Fitting a minibinder to a Tdi1 C-terminal domain protein

A surface made of small hydrocarbon side chains mixed with polar groups poses a chemical problem: a binder has to cover the greasy parts while leaving the polar ones with water or a partner. The site considered here, on a T6SS immunity protein Tdi1 C-terminal domain-containing protein from Planctomycetia, was such a surface, spread over helices, strands and loops. All structures and binding outcomes were computed, and none was measured.

The target sequence: MSRPTWADQIIDDITPDQFEAWLAPWAGLVGGTVAPAFMSKFGVWFLRRPTGAVEMLDVFTGQLQPMADSYEGFVGEVNEQWWQEVYLLSELVLRLHEAGKVPGPGQCYAIAPHPALGGPNPANGDAVDPRFVMVVDVVVWQSICAQSLGLS

The starting binder, of 89 residues: MIKVLKFSKEEFKELKSKLDEAVEDIIEEGGEEDDRPEAWLLLYEFIYFKMLKNGYKSVDDISDEEFDEWAEEFKEKFLKKKAKEKAKR

In silico complex, binder last:
């Protein structure tokens, strides 16, 4: 078994209170109506628009980018191994589990330091050493990411 | 209801400066250089929740004396954690 499960790679079942609190640092970037699809274990957002479009909020870059024109198309892509490796960092999740680092409820992985503070950027394919990944509260990681990028 | 803190750019700059100084003290006392990123991130989390517990909304609500007390509490816990991790290897 050389791949993590879907559940190992994402945070879903995000309550309205969690959604409001966790997305709050990004209010200046994310306009309009959005609902959560899920969050990666690294705190990257996948957000649904009323049109059915899906956008990714990449907390490492501070970019909100289109992912799919419809939710159906999105669901088709997320089941692909290459998609999970690129956007959910499947191999890194496996190495973190092997290192005994597993987020509990309301927690996520945080990469120290954030790319805006000089750390590796997984969105650029930079290698991430599991020793510099910590398990923290999602609210804290969202705060660090947004603040490090100069957003708030 | 989940409470969150909102830092201005100036507040984050101030907080970062205080965290950088506190982490340097931790490394000098007994940490390893490789522990620096972990100490910084976990101290941020520690201070974040200390502020929420005390009903503080701004970095300016924390006196210098109070910050030093919180940083000392964190340092003690962090270095004990790292010592336990080394003993297991």
């Amino acid at each position: 078994m050389s791949r993590p499960t879907w559940a190992d790679q994402i945070i879903d079942d995000i309550t309205p209170d969690q959604f409001e609190a966790w997305l709050a640092p990004w209010a200046g970037l994310v306009g309009g109506t959005v609902a959560p699809a899920f969050m990666s274990k690294f705190g990257v957002w996948f957000l649904r628009r009323p049109t059915g479009a899906v956008e990714m909020l990449d907390v490492f870059t501070g970019q909100l980018q289109p992912m799919a024109d419809s939710y159906e198309g999105f669901v088709g892509e997320v089941n692909e191994q290459w998609w999970q490796e690129v956007y959910l960092l499947s191999e890194l999740v496996l190495r973190l589990h092997e290192a005994g680092k597993v987020p509990g409820p309301g927690q996520c992985y945080a990469i120290a330091p954030h790319p805006a503070l000089g750390g590796p950027n997984p969105a650029n394919g930079d290698a991430v050493d599991p020793r510099f990944v910590m398990v923290v509260d999602v609210v804290v990681w969202q705060s660090i990411c947004a603040q490090s990028l100069g957003l708030s | 209801m989940i409470k969150v803190l909102k830092f201005s750019k100036e507040e984050f700059k101030e907080l970062k400066s205080k965290l950088d100084e506190a982490v340097e003290d931790i490394i000098e006392e007994g940490g390893e250089e490789d522990d620096r990123p972990e100490a910084w991130l976990l101290l941020y989390e520690f201070i974040y929740f200390k502020m929420l517990k005390n009903g503080y909304k701004s970095v300016d609500d924390i006196s210098d004396e109070e910050f030093d007390e919180w940083a000392e509490e964190f340092k003690e816990k962090f270095l004990k954690k790292k010592a336990k991790e080394k003993a297991k290897r």

The binder met the target with its N-terminal loop and first two helices. Every mutation was made in the binder, and each design was built from and compared with the best so far, called the reference.

The first design had isoleucine in place of Lys6, a loop residue with no steady contact, and glutamine in place of Glu45, which lay in helix 2 against the target's Val136 and Val140 and hydrogen-bonded to the Asp137 backbone. Predicted target engagement improved, and this became the reference. Ile6 packed against the target's Ala24 and Pro25, while Gln45 kept the glutamate's contacts without its charge. Added hydrophobic contact or less repulsion from Asp137 could have contributed.

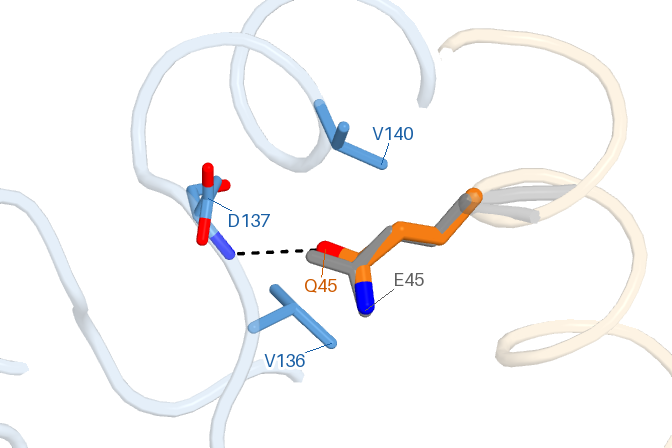
Glutamine in place of Glu45 by the target's Val136, Asp137 and Val140, with the old side chain gray, the new one orange and target residues blue. Throughout, dashed lines are the polar contacts of just the one model drawn; the discussion ignores those that don't recur across predictions.

Next came glutamine in place of Val4, which touched the target's Ala21 and Val139, and proline in place of Ser8, which grazed Gln147. This pair was flagged as probably looser than the reference and was dropped. Gln4 traded Val139 for Ala24, and Pro8 only brushed the target's Ser152. A lost hydrophobic contact or a stiffer loop might have been responsible.

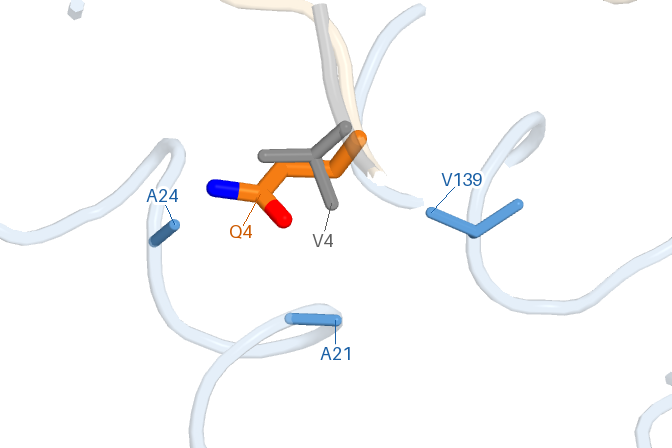
Glutamine in place of Val4, with the target's Ala21, Ala24 and Val139.

Arginine in place of Lys9, which rested in helix 1 against the target's Gly150, was combined with leucine in place of Gln45, the partner of the Asp137 backbone. Compared with the reference, the pair was predicted to reduce affinity sharply. No reliable bound arrangement emerged. Leucine cannot make a side-chain hydrogen bond, a plausible cost, but the arginine could also have mattered.

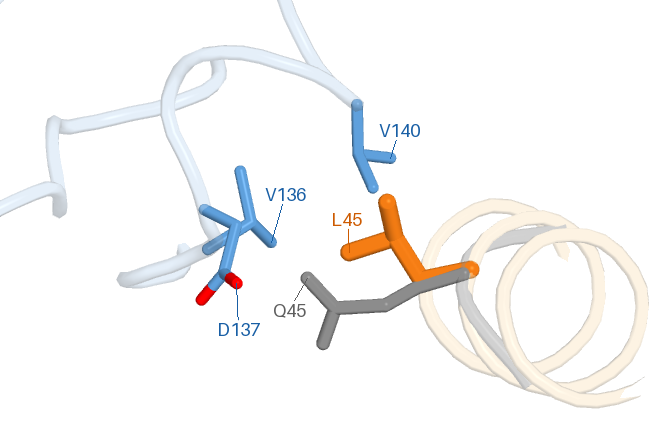
Leucine in place of Gln45, laid onto the earlier pose, with the target's Val136, Asp137 and Val140.

Serine was put in place of Met1, which only skimmed the target's Asp17. Here the variant was expected to bind about as well as the reference, which stayed. Ser1 was equally peripheral, suggesting that the methionine added little.

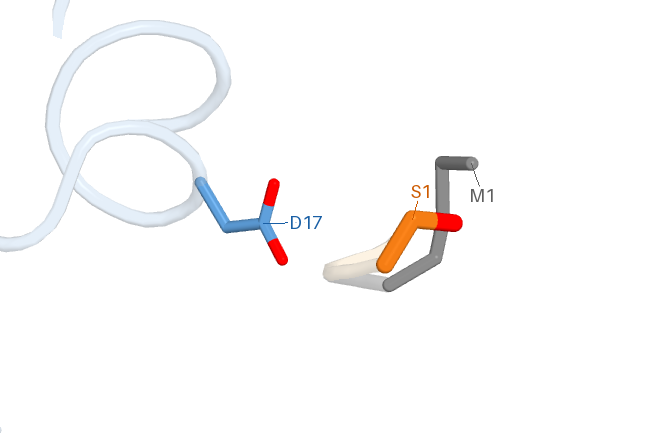
Serine in place of Met1, near the target's Asp17.

Another design had isoleucine in place of Phe12, which packed from helix 1 against the target's Gln147 and Ser148, and glutamate in place of Gln45, beside Val136 and Val140. The computed consequence was greatly weakened binding. Ile12 reached only Gln147, and the binder's Phe7 and Lys9 lost their target contacts, although its Leu42 gained Met134. Glu45 kept its hydrogen bond but brought negative charge near the target's Asp137. The local losses pointed toward position 12 without isolating it.

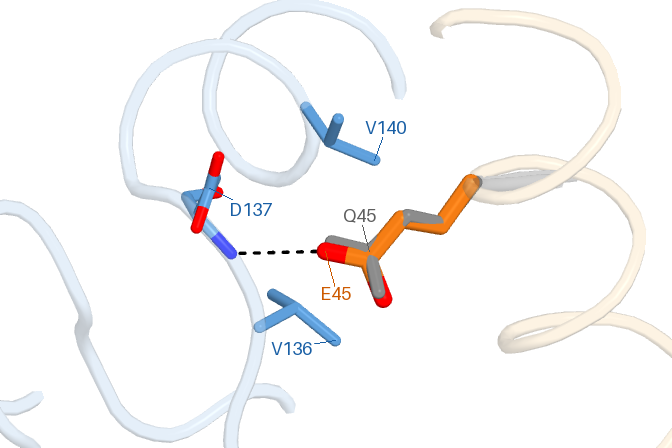
Glutamate in place of Gln45, with the target's Val136, Asp137 and Val140.

Arginine was tried in place of Tyr48, a helix 2 residue lying on the target's Val139 and Val140. Modelled engagement fell far below that of the reference. The complex could not be placed with confidence. An aromatic ring shields valines from water, and a flexible, charged side chain was presumably a poor substitute.

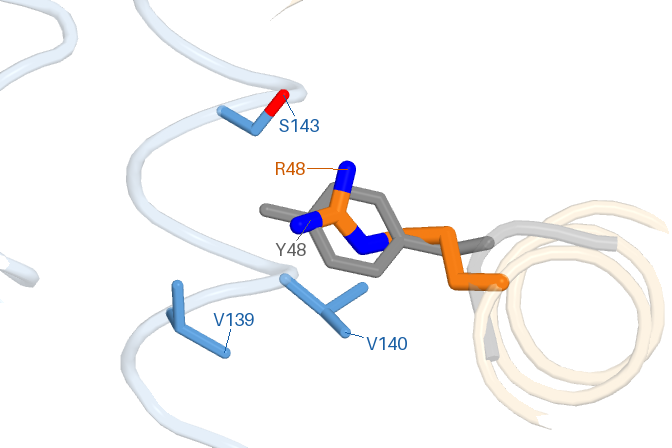
Arginine in place of Tyr48, with the target's Val139, Val140 and Ser143.

Tryptophan was then put in place of Ile6, which touched the target's Ala24 and Pro25. Binding was judged probably looser than that of the reference. Trp6 kept only Pro25, while the binder's Leu42 picked up Met134. The broad, rigid ring may have fitted this spot awkwardly, since more hydrophobic surface helps only where the shapes match.

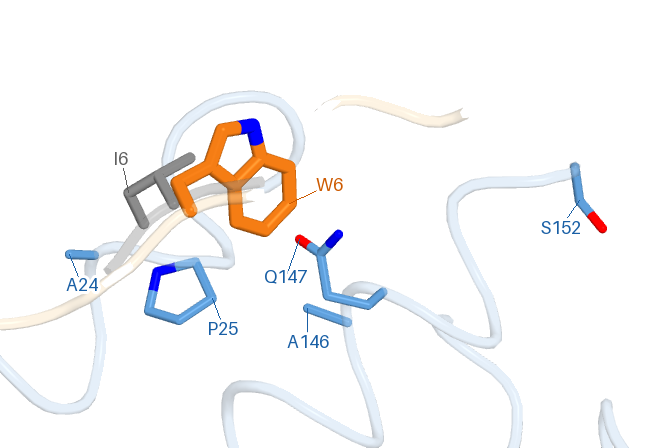
Tryptophan in place of Ile6, with the target's Ala24, Pro25, Ala146, Gln147 and Ser152.

In helix 2, glutamate in place of Gln45, bonded to the target's Asp137 backbone, was paired with lysine in place of Phe49, which covered Asp137, Val139 and Val140. The pair was predicted to preserve affinity, and the reference stood. Lys49 gave up the ring's packing for a salt bridge with Asp137, perhaps offsetting the like charge of Glu45, which kept its contacts. Elsewhere, the binder's Leu42 gained Met134 and its Lys16 lost Leu117.

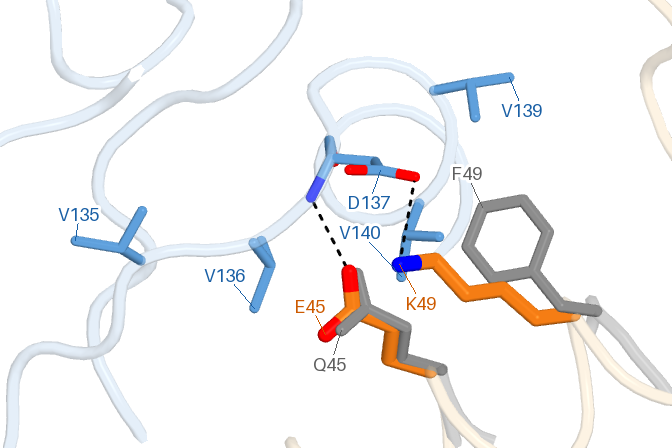
Glutamate in place of Gln45 and lysine in place of Phe49, with the target's Val135, Val136, Asp137, Val139 and Val140.

Asparagine in place of Met1, at the fringe of the target's Asp17, came with arginine in place of Tyr44, which packed from helix 2 against Val140, Ser143 and Ile144 and hydrogen-bonded to Ser143. This variant was expected to bind far worse, and it yielded no dependable pose. Since position 1 had tolerated serine, the likelier cause was the loss of tyrosine, whose ring and hydroxyl suited a patch both greasy and polar.

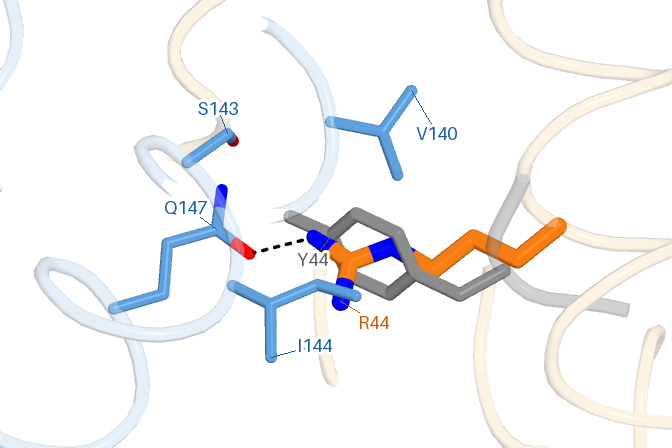
Arginine in place of Tyr44, with the target's Val140, Ser143, Ile144 and Gln147.

Valine was put in place of Leu41, in helix 2, which touched the target's Ala110, Ala112, Met134 and Val136. The predicted consequence was strengthened binding, and this design became the reference. Val41 packed against Met134 and Ile144 and no longer reached the alanines or Val136. The contacts alone did not explain the gain, though a shorter side chain may have let the helix settle more comfortably.

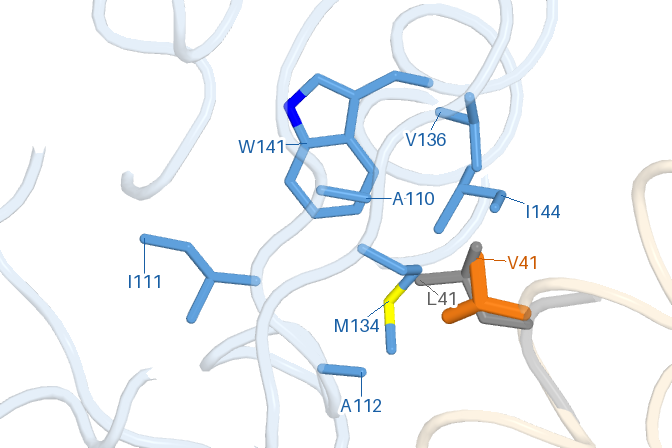
Valine in place of Leu41, with target residues including Ala110, Ala112, Met134, Val136 and Ile144.

Asparagine was tried in place of Phe12, the ring against the target's Gln147 and Ser148. Computed engagement was reduced relative to the reference. Asn12 touched Gln147, made a backbone hydrogen bond to it and bonded to the target's Leu151 backbone, but lost Ser148. The binder's Phe7 and Lys9 came away, just as with isoleucine here. The phenyl ring therefore seemed to support the neighboring contacts, and new hydrogen bonds did not make up for it.

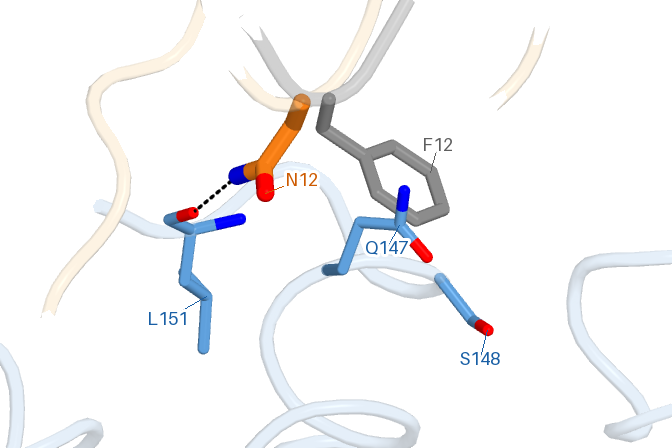
Asparagine in place of Phe12, with the target's Gln147, Ser148 and Leu151.

Tyrosine in place of Phe7, a loop residue that packed against the target's Gln147 and made a backbone hydrogen bond to it, accompanied alanine in place of Asp34, which formed a salt bridge from helix 2 to Arg131 and touched Phe132. Binding was probably indistinguishable from that of the reference, which was kept. Tyr7 reproduced the phenylalanine's interactions, while Ala34 scarcely reached its former partners. The salt bridge appeared dispensable, at least in this pairing.

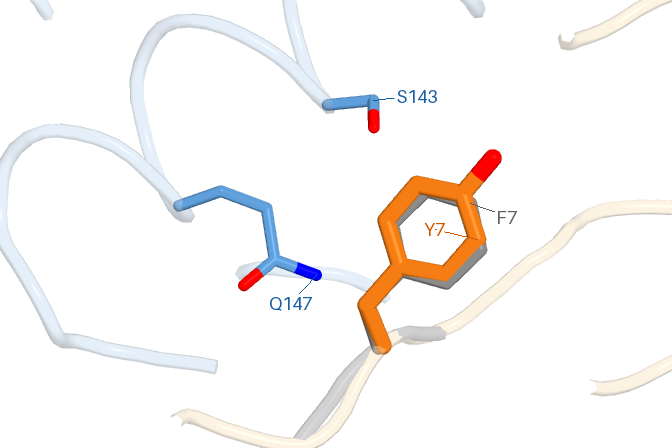
Tyrosine in place of Phe7, with the target's Ser143 and Gln147.

Proline was put in place of Lys3, a loop residue that brushed the target's Val139. The mutation was predicted to leave affinity about the same and was not retained. Pro3 made no lasting contact, so there had probably been little to lose.

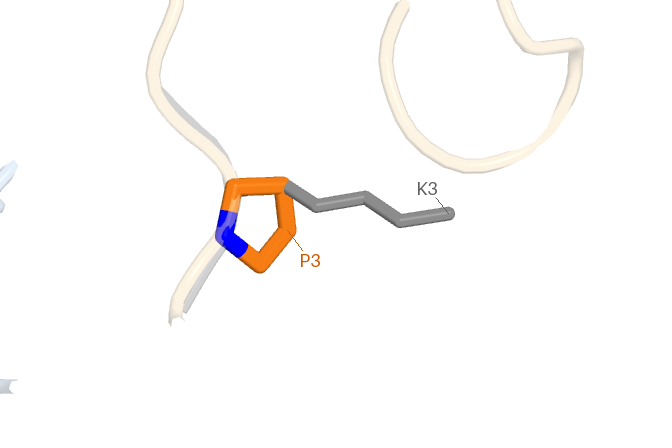
Proline in place of Lys3, with no target residue close enough to draw.

Lysine in place of Leu5, which grazed the target's Ser143 from the loop, was joined by isoleucine in place of Asp34, the partner of Arg131 and Phe132. This variant was expected to bind worse. Lys5 remained marginal and Ile34 had no steady contact, while the binder's Asp35 took up Phe132 and its Trp40 lost Leu117. Because the design with Ala34 had managed without the salt bridge, that loss alone was an unlikely explanation, and the cause remained unresolved.

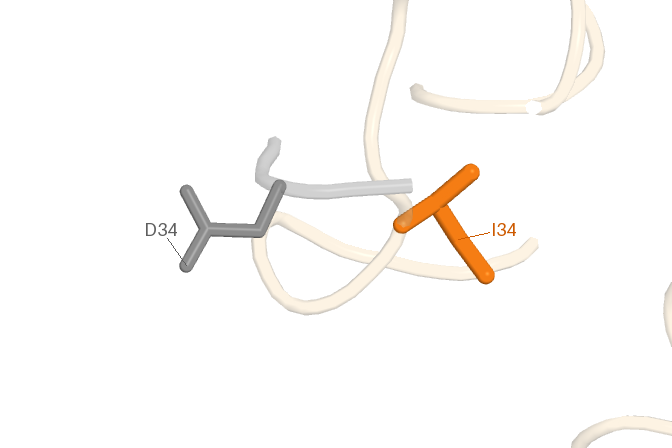
Isoleucine in place of Asp34, with the old binder laid onto the new pose and no target residue close enough to draw.

Threonine was tried in place of Ile2, which lay in the loop against the target's Asp17, Gln18 and Ala21. The modelled consequence was preserved binding, leaving the reference unchanged. Thr2 lost Gln18 but held the others, and its similar branched shape apparently sufficed on this partly polar patch.

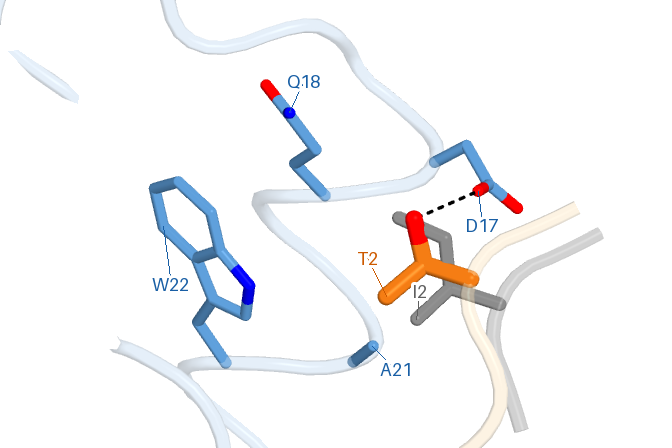
Threonine in place of Ile2, with the target's Asp17, Gln18, Ala21 and Trp22.

Lysine in place of Ile6, which touched the target's Ala24 and Pro25, and glutamate in place of Gln45, bonded to the Asp137 backbone, restored two starting residues. Predicted engagement was comparable to that of the reference, which kept Ile6 and Gln45. Lys6 lost the packing, while Glu45 held the same contacts as glutamine. The earlier benefit was thus not evident with Val41 present, a reminder that the value of a mutation can depend on its background.

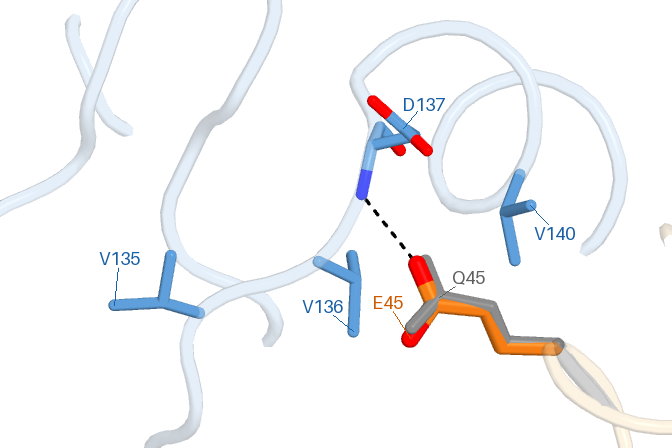
Glutamate in place of Gln45, with the target's Val135, Val136, Asp137 and Val140.

Glycine was put in place of Phe7, which held the target's Gln147 through packing and a backbone hydrogen bond. The design was flagged as probably much looser than the reference. Gly7 only skimmed Gln147 and Ser152, and the binder's Ile2 lost Asp17, Gln18 and Ala21, although its Val4 gained Pro25. As tyrosine had been tolerated, an aromatic ring probably helped position the whole loop, which glycine would also make more flexible.

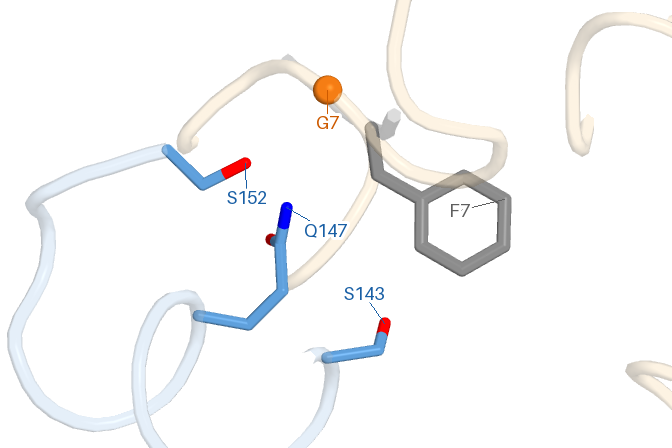
Glycine in place of Phe7, with the target's Ser143, Gln147 and Ser152.

Proline was tried in place of Glu38, which packed from helix 2 against the target's Met134. The mutation was predicted to reduce affinity severely, and no trustworthy pose was found. Proline lacks the backbone amide hydrogen that a helix uses, and directly after the binder's Pro37 it may have distorted this main binding helix.

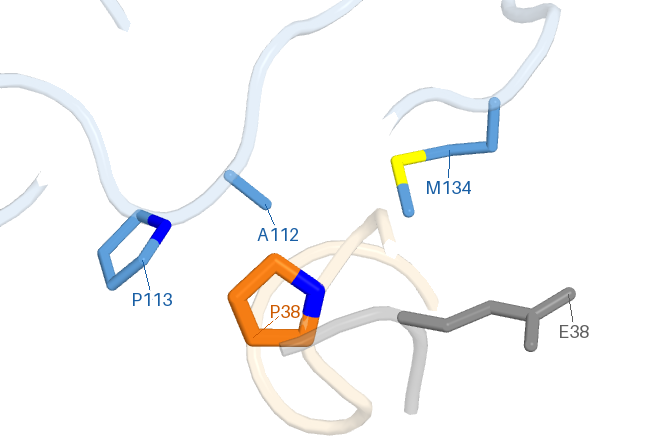
Proline in place of Glu38, laid onto the earlier pose, with the target's Ala112, Pro113 and Met134.

The best design overall carried isoleucine in place of Lys6, valine in place of Leu41 and glutamine in place of Glu45. It was predicted to bind far better than the starting design, with a confidently modelled interface.

Its sequence: MIKVLIFSKEEFKELKSKLDEAVEDIIEEGGEEDDRPEAWVLLYQFIYFKMLKNGYKSVDDISDEEFDEWAEEFKEKFLKKKAKEKAKR

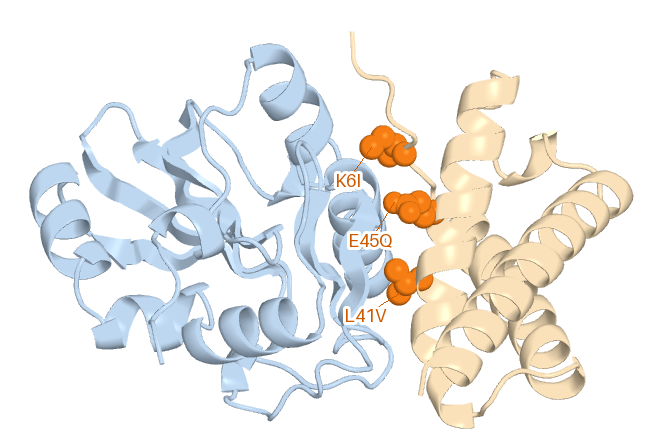
The final complex, with the target pale blue, the binder pale orange and the side chains that differ from the start as orange spheres.

For this target, the predictions favored a binder whose helix 2 covered the hydrophobic surface around the target's Met134, Val139, Val140 and Ile144. That meant a compact valine at binder position 41, the aromatic Tyr48, and probably Tyr44 with its hydrogen bond to the target's Ser143. At position 45, glutamine or glutamate could bond to the target's Asp137 backbone. Near the target's Gln147, the predictions favored an aromatic ring at binder position 7 and phenylalanine at 12. Isoleucine suited position 6 without being essential, positions 1 to 3 accepted the mutations tried singly, and Asp34 and Phe49 could be replaced in particular pairings.

The predictions disfavored arginine at 48, proline at 38, glycine at 7, tryptophan at 6 and the smaller side chains tried at 12. Arginine at 44, leucine at 45 and glutamine at 4 also warranted caution, although each was seen only alongside another mutation.